# Shaping a minibinder against a polyketide cyclase/dehydrase

The target is a polyketide cyclase/dehydrase from Alphaproteobacteria.

Target sequence: MPTNLETLVHIAAPAIAVFARLDDQTRLGAHMERPSPMMGGGRMTFEFDGRRGQAIGSHIKMGGSAFGISLYVDEVVTEREPPRRKAWETVGHPRLLVVGAYRMGFDITPVAGGSDLRVWIAYNLPPGLLGRWLGPFLAPFYAKWCVGQMARDAATYFAQSHSL

Starting minibinder: PPLTEDEADERLERVFGAFIAAALFIIRNPDVDEDEVRRRVRELLPDLDDDQVRAAARFLHRALAEGDPDPEEGARVFLSLLR

The predicted pose of the binder on its target:
């Protein structure tokens, strides 16, 4: 049974602008490309197919390292309804530390003054030692960090860009 | 004095990373004793007091070297390091 987490943030920009920003998966996942203590100083980089994650069935591959361990995930876009929502999920057997197979996405709701952005994840624990022994309490922090970074990066971008 | 939101986020990242690094240290060196784990925890988080270091090292060694994990204890220890 997967665990579900989400975060909500208000963005002072119209839904079409917010969607266009987040539909670029390198911008949505920019926190994965920055070195951080959360990743042991490691990072991940993206590899796209011809649709660049911007069509249903398009693949988003990420590879890299954390704590000296090789990581890999292959994702496929399962839902894309501009300007309101997008979803993607892992394919095959991801090689990750504290989360296993997951589904992720975002939803954008137009509101007075801009948009409400919801970023969500539904994840399973991985089978390794870290997943079994530490995952039950570490995975929620990691998952919350991931969706929080995505939402915060978007909100920061539009606050700085003076969009609209 | 309470941490700002940015300081709290940075602390979470450091403590999370240190837990993973210390856990991998034990997995890669299964003969380490708890004193060695304490030294590793202090290297990773030099600002912890002695009680915090002992609690973290005790939990990690018990969970990974002794095969006796207690995720509720792990959560309590982890949260105590965020303050």
């Amino acid at each position: 049974m997967p665990t579900n987490l989400e975060t909500l943030v208000h963005i002072a920009a119209p839904a079409i602008a917010v969607f266009a920003r987040l539909d670029d998966q390198t911008r949505l996942g920019a926190h994965m490309e920055r070195p951080s203590p959360m990743m042991g100083g490691g990072r991940m980089t993206f590899e796209f197919d011809g649709r660049r994650g911007q069509a249903i069935g398009s693949h988003i591959k990420m590879g890299g390292s954390a704590f000296g361990i090789s990581l890999y995930v292959d994702e496929v876009v399962t839902e894309r309804e501009p300007p309101r929502r997008k979803a993607w999920e892992t394919v095959g057997h991801p090689r990750l530390l504290v989360v296993g197979a997951y589904r992720m996405g975002f939803d954008i709701t137009p509101v007075a003054g801009g948009s409400d952005l919801r970023v969500w994840i539904a994840y399973n624990l991985p089978p390794g030692l870290l997943g079994r022994w530490l995952g039950p309490f570490l995975a929620p922090f990691y998952a919350k960090w991931c969706v929080g970074q995505m939402a915060r990066d978007a909100a920061t971008y539009f606050a700085q860009s003076h969009s609209l | 004095p309470p941490l700002t939101e940015d300081e709290a986020d940075e602390r979470l990242e450091r403590v999370f990373g240190a837990f993973i690094a210390a856990a991998l240290f034990i997995i890669r060196n299964p003969d380490v004793d708890e004193d060695e784990v304490r030294r590793r925890v202090r290297e990773l988080l030099p600002d912890l007091d002695d009680d915090q270091v002992r609690a973290a090292a005790r939990f990690l060694h018990r969970a990974l070297a002794e095969g006796d994990p207690d995720p509720e204890e792990g959560a309590r220890v982890f949260l105590s390091l965020l303050r």

All structures and binding effects described here are computed predictions that only experiments could confirm.

## Design 1: L24F/L79R

The binder's L24, on helix 1, rests against target F67 and I69, while L79, on helix 4, meets target F141. The design outperforms the starting sequence in silico and becomes the parent for further swaps. F24 keeps the leucine's partners and adds target L97 and L130, whereas R79 only grazes F141. Binder L12 also gains target W145. The larger ring probably fills a hydrophobic patch more completely, although neither swap is tested alone.

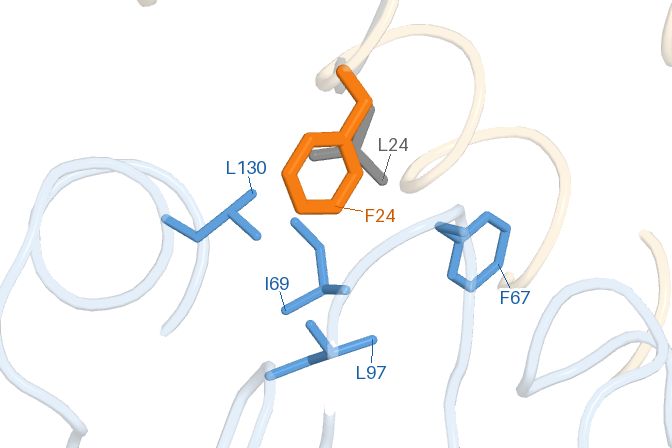
L24F is shown with the old side chain in gray, the new one in orange, and target F67, I69, L97 and L130 in blue. Only one of the repeated predictions is pictured each time, with dashes for its possible hydrogen bonds; some don't hold up in repeat predictions, and the text doesn't count them.

## Design 2: L12F

On helix 1, L12 lies against target M38, F141 and W145. Predicted binding is stronger with phenylalanine, and this design becomes the parent. F12 has the same partners, so the gain likely reflects a better fit among methionine and aromatic side chains. Nearby, the hydrogen bond to target W145 passes from binder E13 to D9.

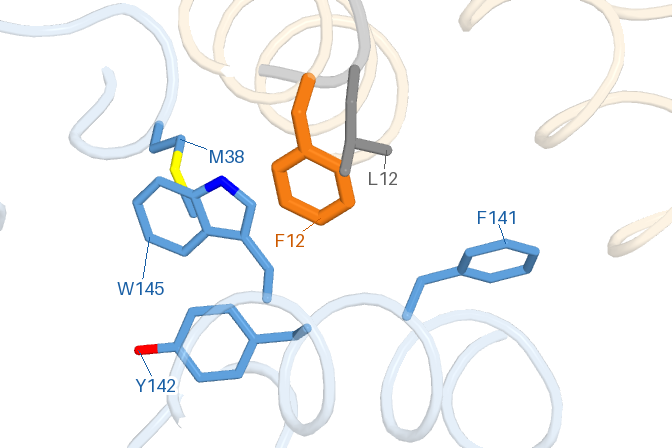
L12F appears with target M38, F141, Y142 and W145.

## Design 3: F16V/G74A

F16, on helix 1, nestles among target M38, V98, L138 and Y142, and G74, on helix 4, brushes target F137. The design is far inferior by the score, so the parent stays. No reliable binding arrangement emerges, leaving no new contacts to interpret. Valine may leave a hydrophobic cavity unfilled, but the added methyl at 74 could also contribute.

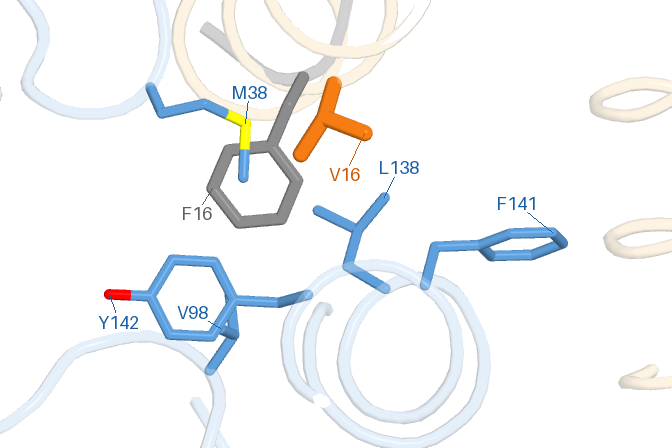
F16V is drawn among target M38, V98, L138, F141 and Y142.

## Design 4: F19W/I20K/F59M

On helix 1, F19 touches target F137 and I20 touches target F67. F59, on helix 3, covers target L134 and F137. Predicted binding is much weaker, and the swaps are dropped. W19 adds target L138, K20 hydrogen-bonds to the backbone of target M38, and M59 has no stable partner. A charge in oily surroundings and the loss of a ring plausibly outweigh the gains.

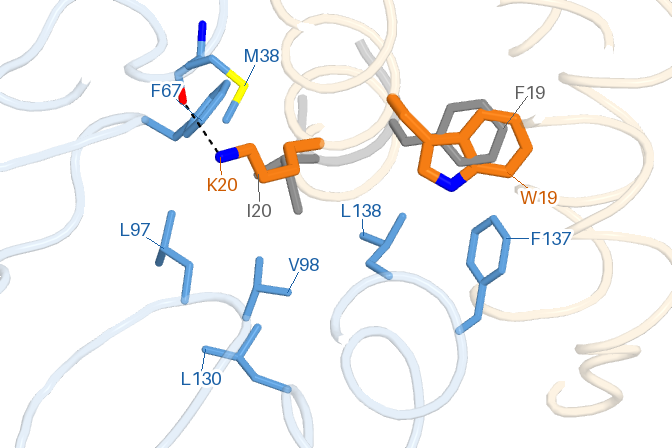
I20K and F19W appear with target residues including M38, F67, F137 and L138.

## Design 5: I20L

The parent's I20 leans on target F67. With leucine there, predicted binding is essentially unchanged, and the parent is retained. L20 also reaches target V98, and binder E13 gains a hydrogen bond to target S36. The site seems to accept either isomer, and extra contacts do not necessarily bring an advantage.

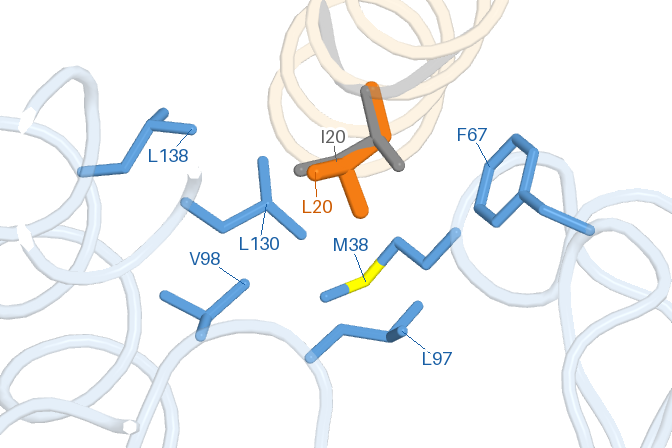
I20L is shown with target residues including F67, V98 and L138.

## Design 6: F59I/L64F

Both swaps fall on helix 3, where F59 contacts target L134 and F137, and L64 contacts target W133 and L134. The design underperforms in silico and is set aside. I59 loses L134, while F64 finds no new partner. Binder F78 and L82 also lose target F137 and F141, respectively, suggesting that reshaping helix 3 disturbs the packing of helix 4.

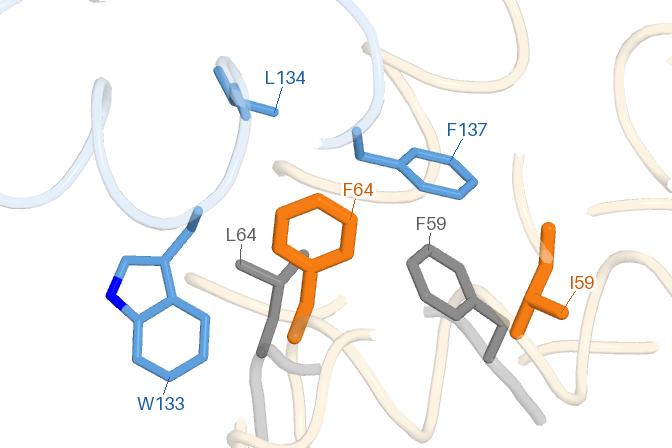
L64F and F59I are drawn beside target W133, L134 and F137.

## Design 7: I20V/A75F

I20 sits against target F67, and A75, on helix 4, against target F141. This pair is inferior by the score, leaving the parent in place. V20 still touches F67, and F75 adds target F137, so the contacts do not explain the decline.

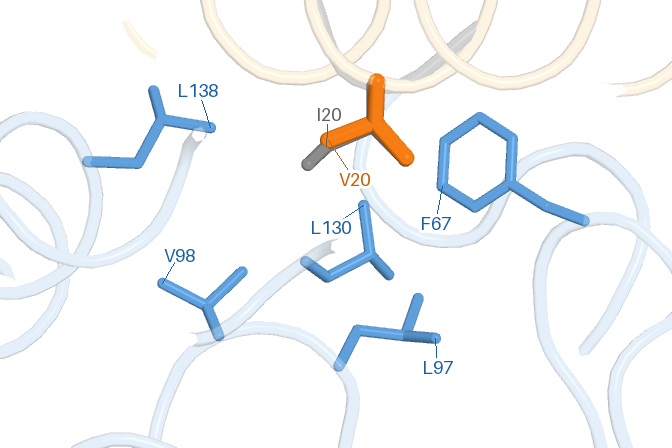
I20V appears with target F67, L97, V98, L130 and L138.

## Design 8: G17T/G74A

G17, on helix 1, lightly touches target P37, M38 and F67, as G74 does target F137. The design underperforms heavily in silico, and both glycines stay. T17 presses on P37 and F67 and hydrogen-bonds to the backbone of P37 and M38, while A74 meets F137. However, binder F59, P71 and F78 lose target L134, P136 and F137, respectively. Side chains at these close approaches may wedge the surfaces apart.

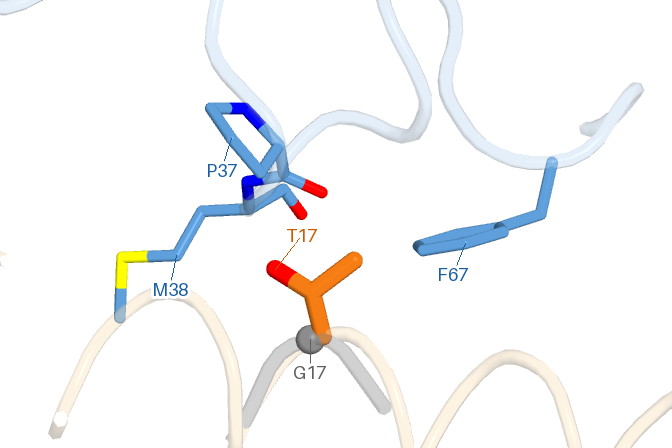
G17T is shown next to target P37, M38 and F67.

## Design 9: E5R/F16Y/R28K

Along helix 1, E5 touches target R152, F16 occupies the target pocket formed by M38, V98, L138 and Y142, and R28 hydrogen-bonds to the backbone of target F67. The design is about level with the parent by the score and is not adopted. Y16 keeps the pocket contacts, and binder I20 gains target L138. Meanwhile, R5 brings a positive charge close to R152, and K28 loses the backbone bond. Gains and losses may cancel.

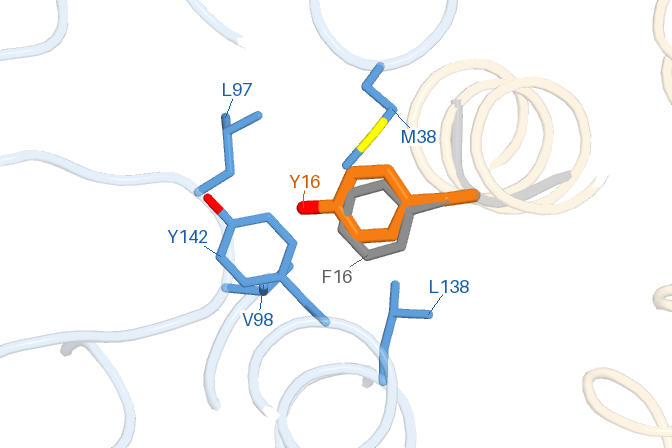
F16Y is drawn with target M38, L97, V98, L138 and Y142.

## Design 10: E5Q/F16Y/G67K

E5 again starts beside target R152 and F16 in its pocket, while the binder's loop residue G67 skims target W133. The combination is superior by the score and becomes the parent. Q5 and Y16 preserve their predecessors' contacts, K67 lies against W133, and binder I20 again gains target L138. Unlike design 9, this one avoids charge repulsion, keeps R28 and adds a loop contact. Any of these could matter, so tyrosine alone cannot take the credit.

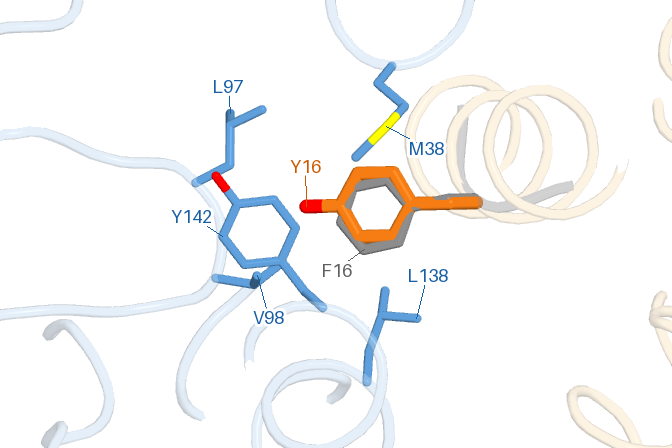
F16Y appears among target M38, L97, V98, L138 and Y142.

## Design 11: Q5V/Y16I/F24M

Q5 contacts target R152, Y16 fills its pocket, and F24 spans target F67, I69, L97 and L130. Predicted binding is far weaker, so the parent stands. V5 scarcely reaches R152, I16 loses target V98, and M24 retains only I69. Removing both rings probably leaves their hydrophobic sites underfilled, consistent with design 3.

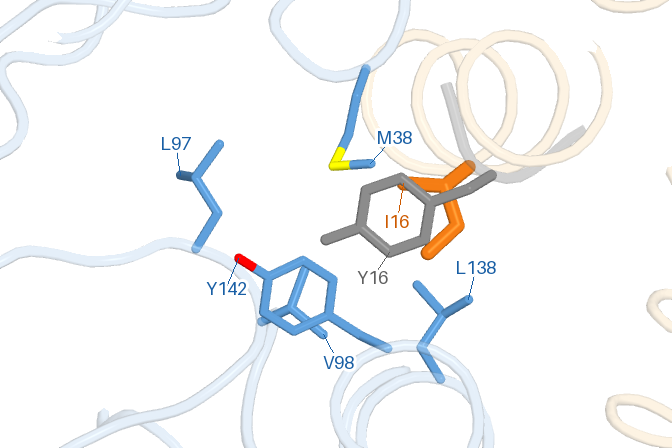
Y16I is shown with target M38, L97, V98, L138 and Y142.

## Design 12: E13Y/L64V/A75F

E13, on helix 1, forms a salt bridge with target R34 and touches target M38 and W145. L64 meets target W133 and L134, and A75 meets target F141. By the score, the result is greatly inferior, and it is discarded. Y13 hydrogen-bonds to target Q149 and, backbone to backbone, to M38, but the salt bridge disappears. V64 loses L134, and F75 gains no partner. Lost charge pairing, thinner packing or crowding at 75 could each be responsible.

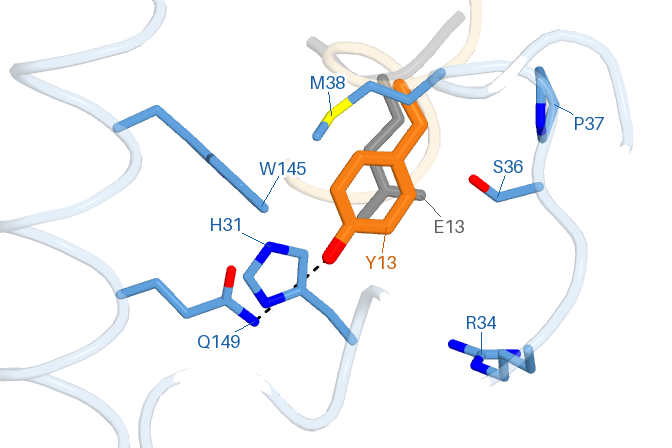
E13Y is drawn with target residues including R34, M38, W145 and Q149.

## Design 13: D9Q/I27A/L64D

On helix 1, D9 forms a salt bridge with target R152 and a hydrogen bond with target W145, while I27 touches target L129. L64 rests on target W133 and L134. Predicted binding weakens, and the parent is kept. Q9 trades both interactions for a hydrogen bond to target Q149, A27 loses steady contact, and D64 hardly meets W133. Binder A23, L60 and A63 now touch W133, apparently without making up for the lost charge pairing and hydrophobic cover.

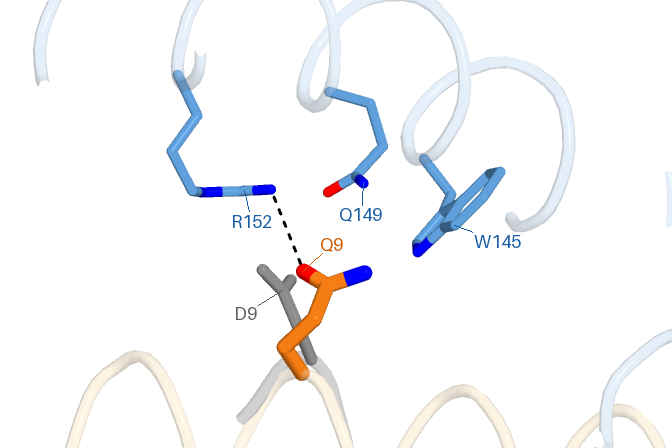
D9Q appears beside target W145, Q149 and R152.

## Design 14: F24W/F59Y/G74L

F24 covers target F67, I69, L97 and L130, F59 covers target L134 and F137, and G74 just reaches F137. In silico, the design underperforms by a wide margin and is not carried forward. W24 loses F67, Y59 has no lasting contact, and L74 presses against F137. Binder D9 and F12 also lose their hydrogen bond and packing, respectively, with target W145. The added bulk may shift the whole binder.

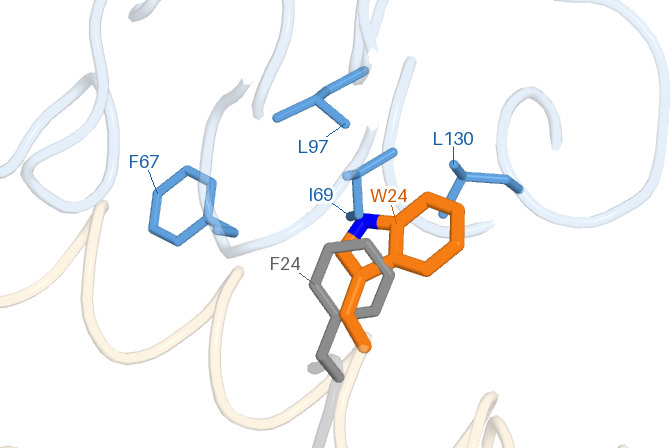
F24W is shown with target F67, I69, L97 and L130.

## Design 15: I20K/I27L/K67Y

The binder's I20 touches target F67 and L138, its I27 touches target L129, and its K67 touches target W133. Predicted binding is much weaker than the parent's, and no swap is kept. K20 bonds to the backbone of target M38 but loses L138, L27 only brushes target L130, and Y67 stays on W133. Binder Y16 also loses target V98. As in design 4, the cost of burying lysine is a plausible cause.

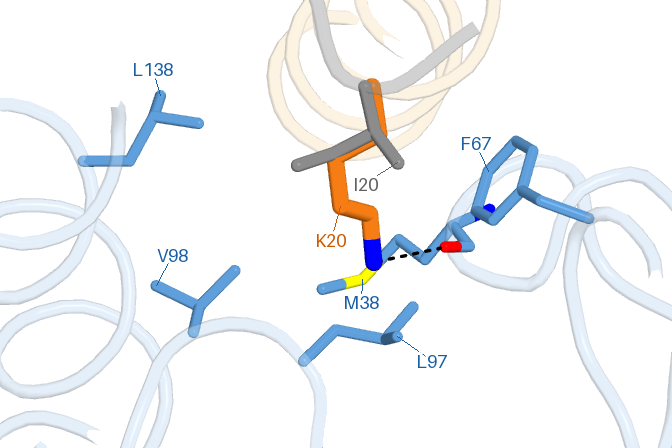
I20K is drawn among target M38, F67, L97, V98 and L138.

## Design 16: F12K/F19I/A75Y

F12 sits against target M38, F141 and W145, F19 against target F137, and A75 against target F141. The design proves far inferior by the score, and the parent remains. K12 holds only F141, I19 moves to target L138, and Y75 moves to F137. Binder D9 loses its bond to W145, and binder E13 its salt bridge to target R34. Replacing a well-packed ring with a charge likely loosens this end of the interface, though the other swaps may share the blame.

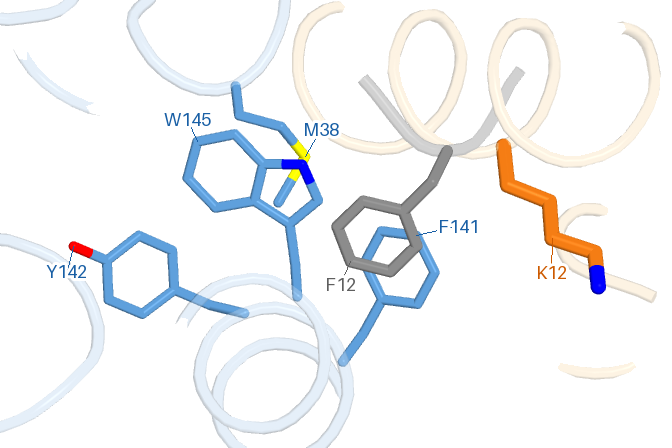
F12K appears with target M38, F141, Y142 and W145.

## What this target wants from a binder

Design 10 is the best overall. It carries E5Q/L12F/F16Y/L24F/G67K/L79R, its predicted binding is far stronger than the starting binder's, and its interface is modelled with confidence.

Final sequence: PPLTQDEADERFERVYGAFIAAAFFIIRNPDVDEDEVRRRVRELLPDLDDDQVRAAARFLHRALAEKDPDPEEGARVFRSLLR

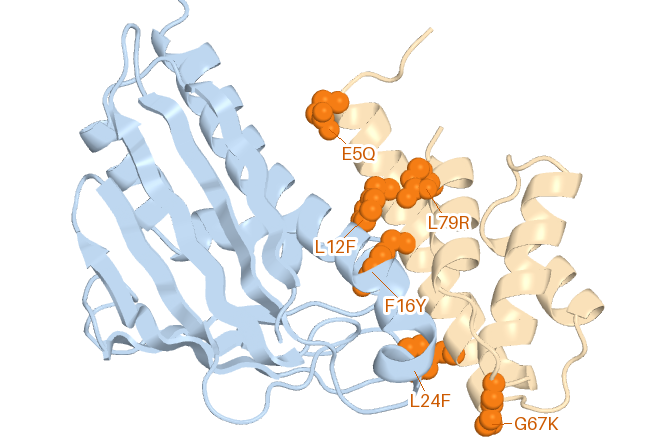
The final complex shows the target in pale blue and the binder in pale orange, with side chains that differ from the start as orange spheres.

The predictions favor a row of aromatic side chains along binder helix 1: phenylalanine at 12 against target M38, F141 and W145, tyrosine or phenylalanine at 16 beside target V98 and Y142, and phenylalanine at 24 across target F67, I69, L97 and L130. Only the gain at 12 is isolated by a single swap. Position 20 suits isoleucine or leucine, and binder F19, I27, F59, L64 and F78 extend the hydrophobic surface.

Around this core, the favored design pairs acidic D9 and E13 with target R152 and R34, and keeps R28 bonded to the target backbone. It also has neutral glutamine at 5 and long basic side chains at 67 and 79, lying on target W133 and F141.

The predictions disfavor designs with lysine at 12 or 20, smaller aliphatic residues at 16, replacements for F59, large rings at 75, or side chains added to G17 and G74. These warnings come from combined swaps, so each is tentative. Together they suggest preserving snug hydrophobic packing and existing salt bridges ahead of adding bulk or new hydrogen bonds.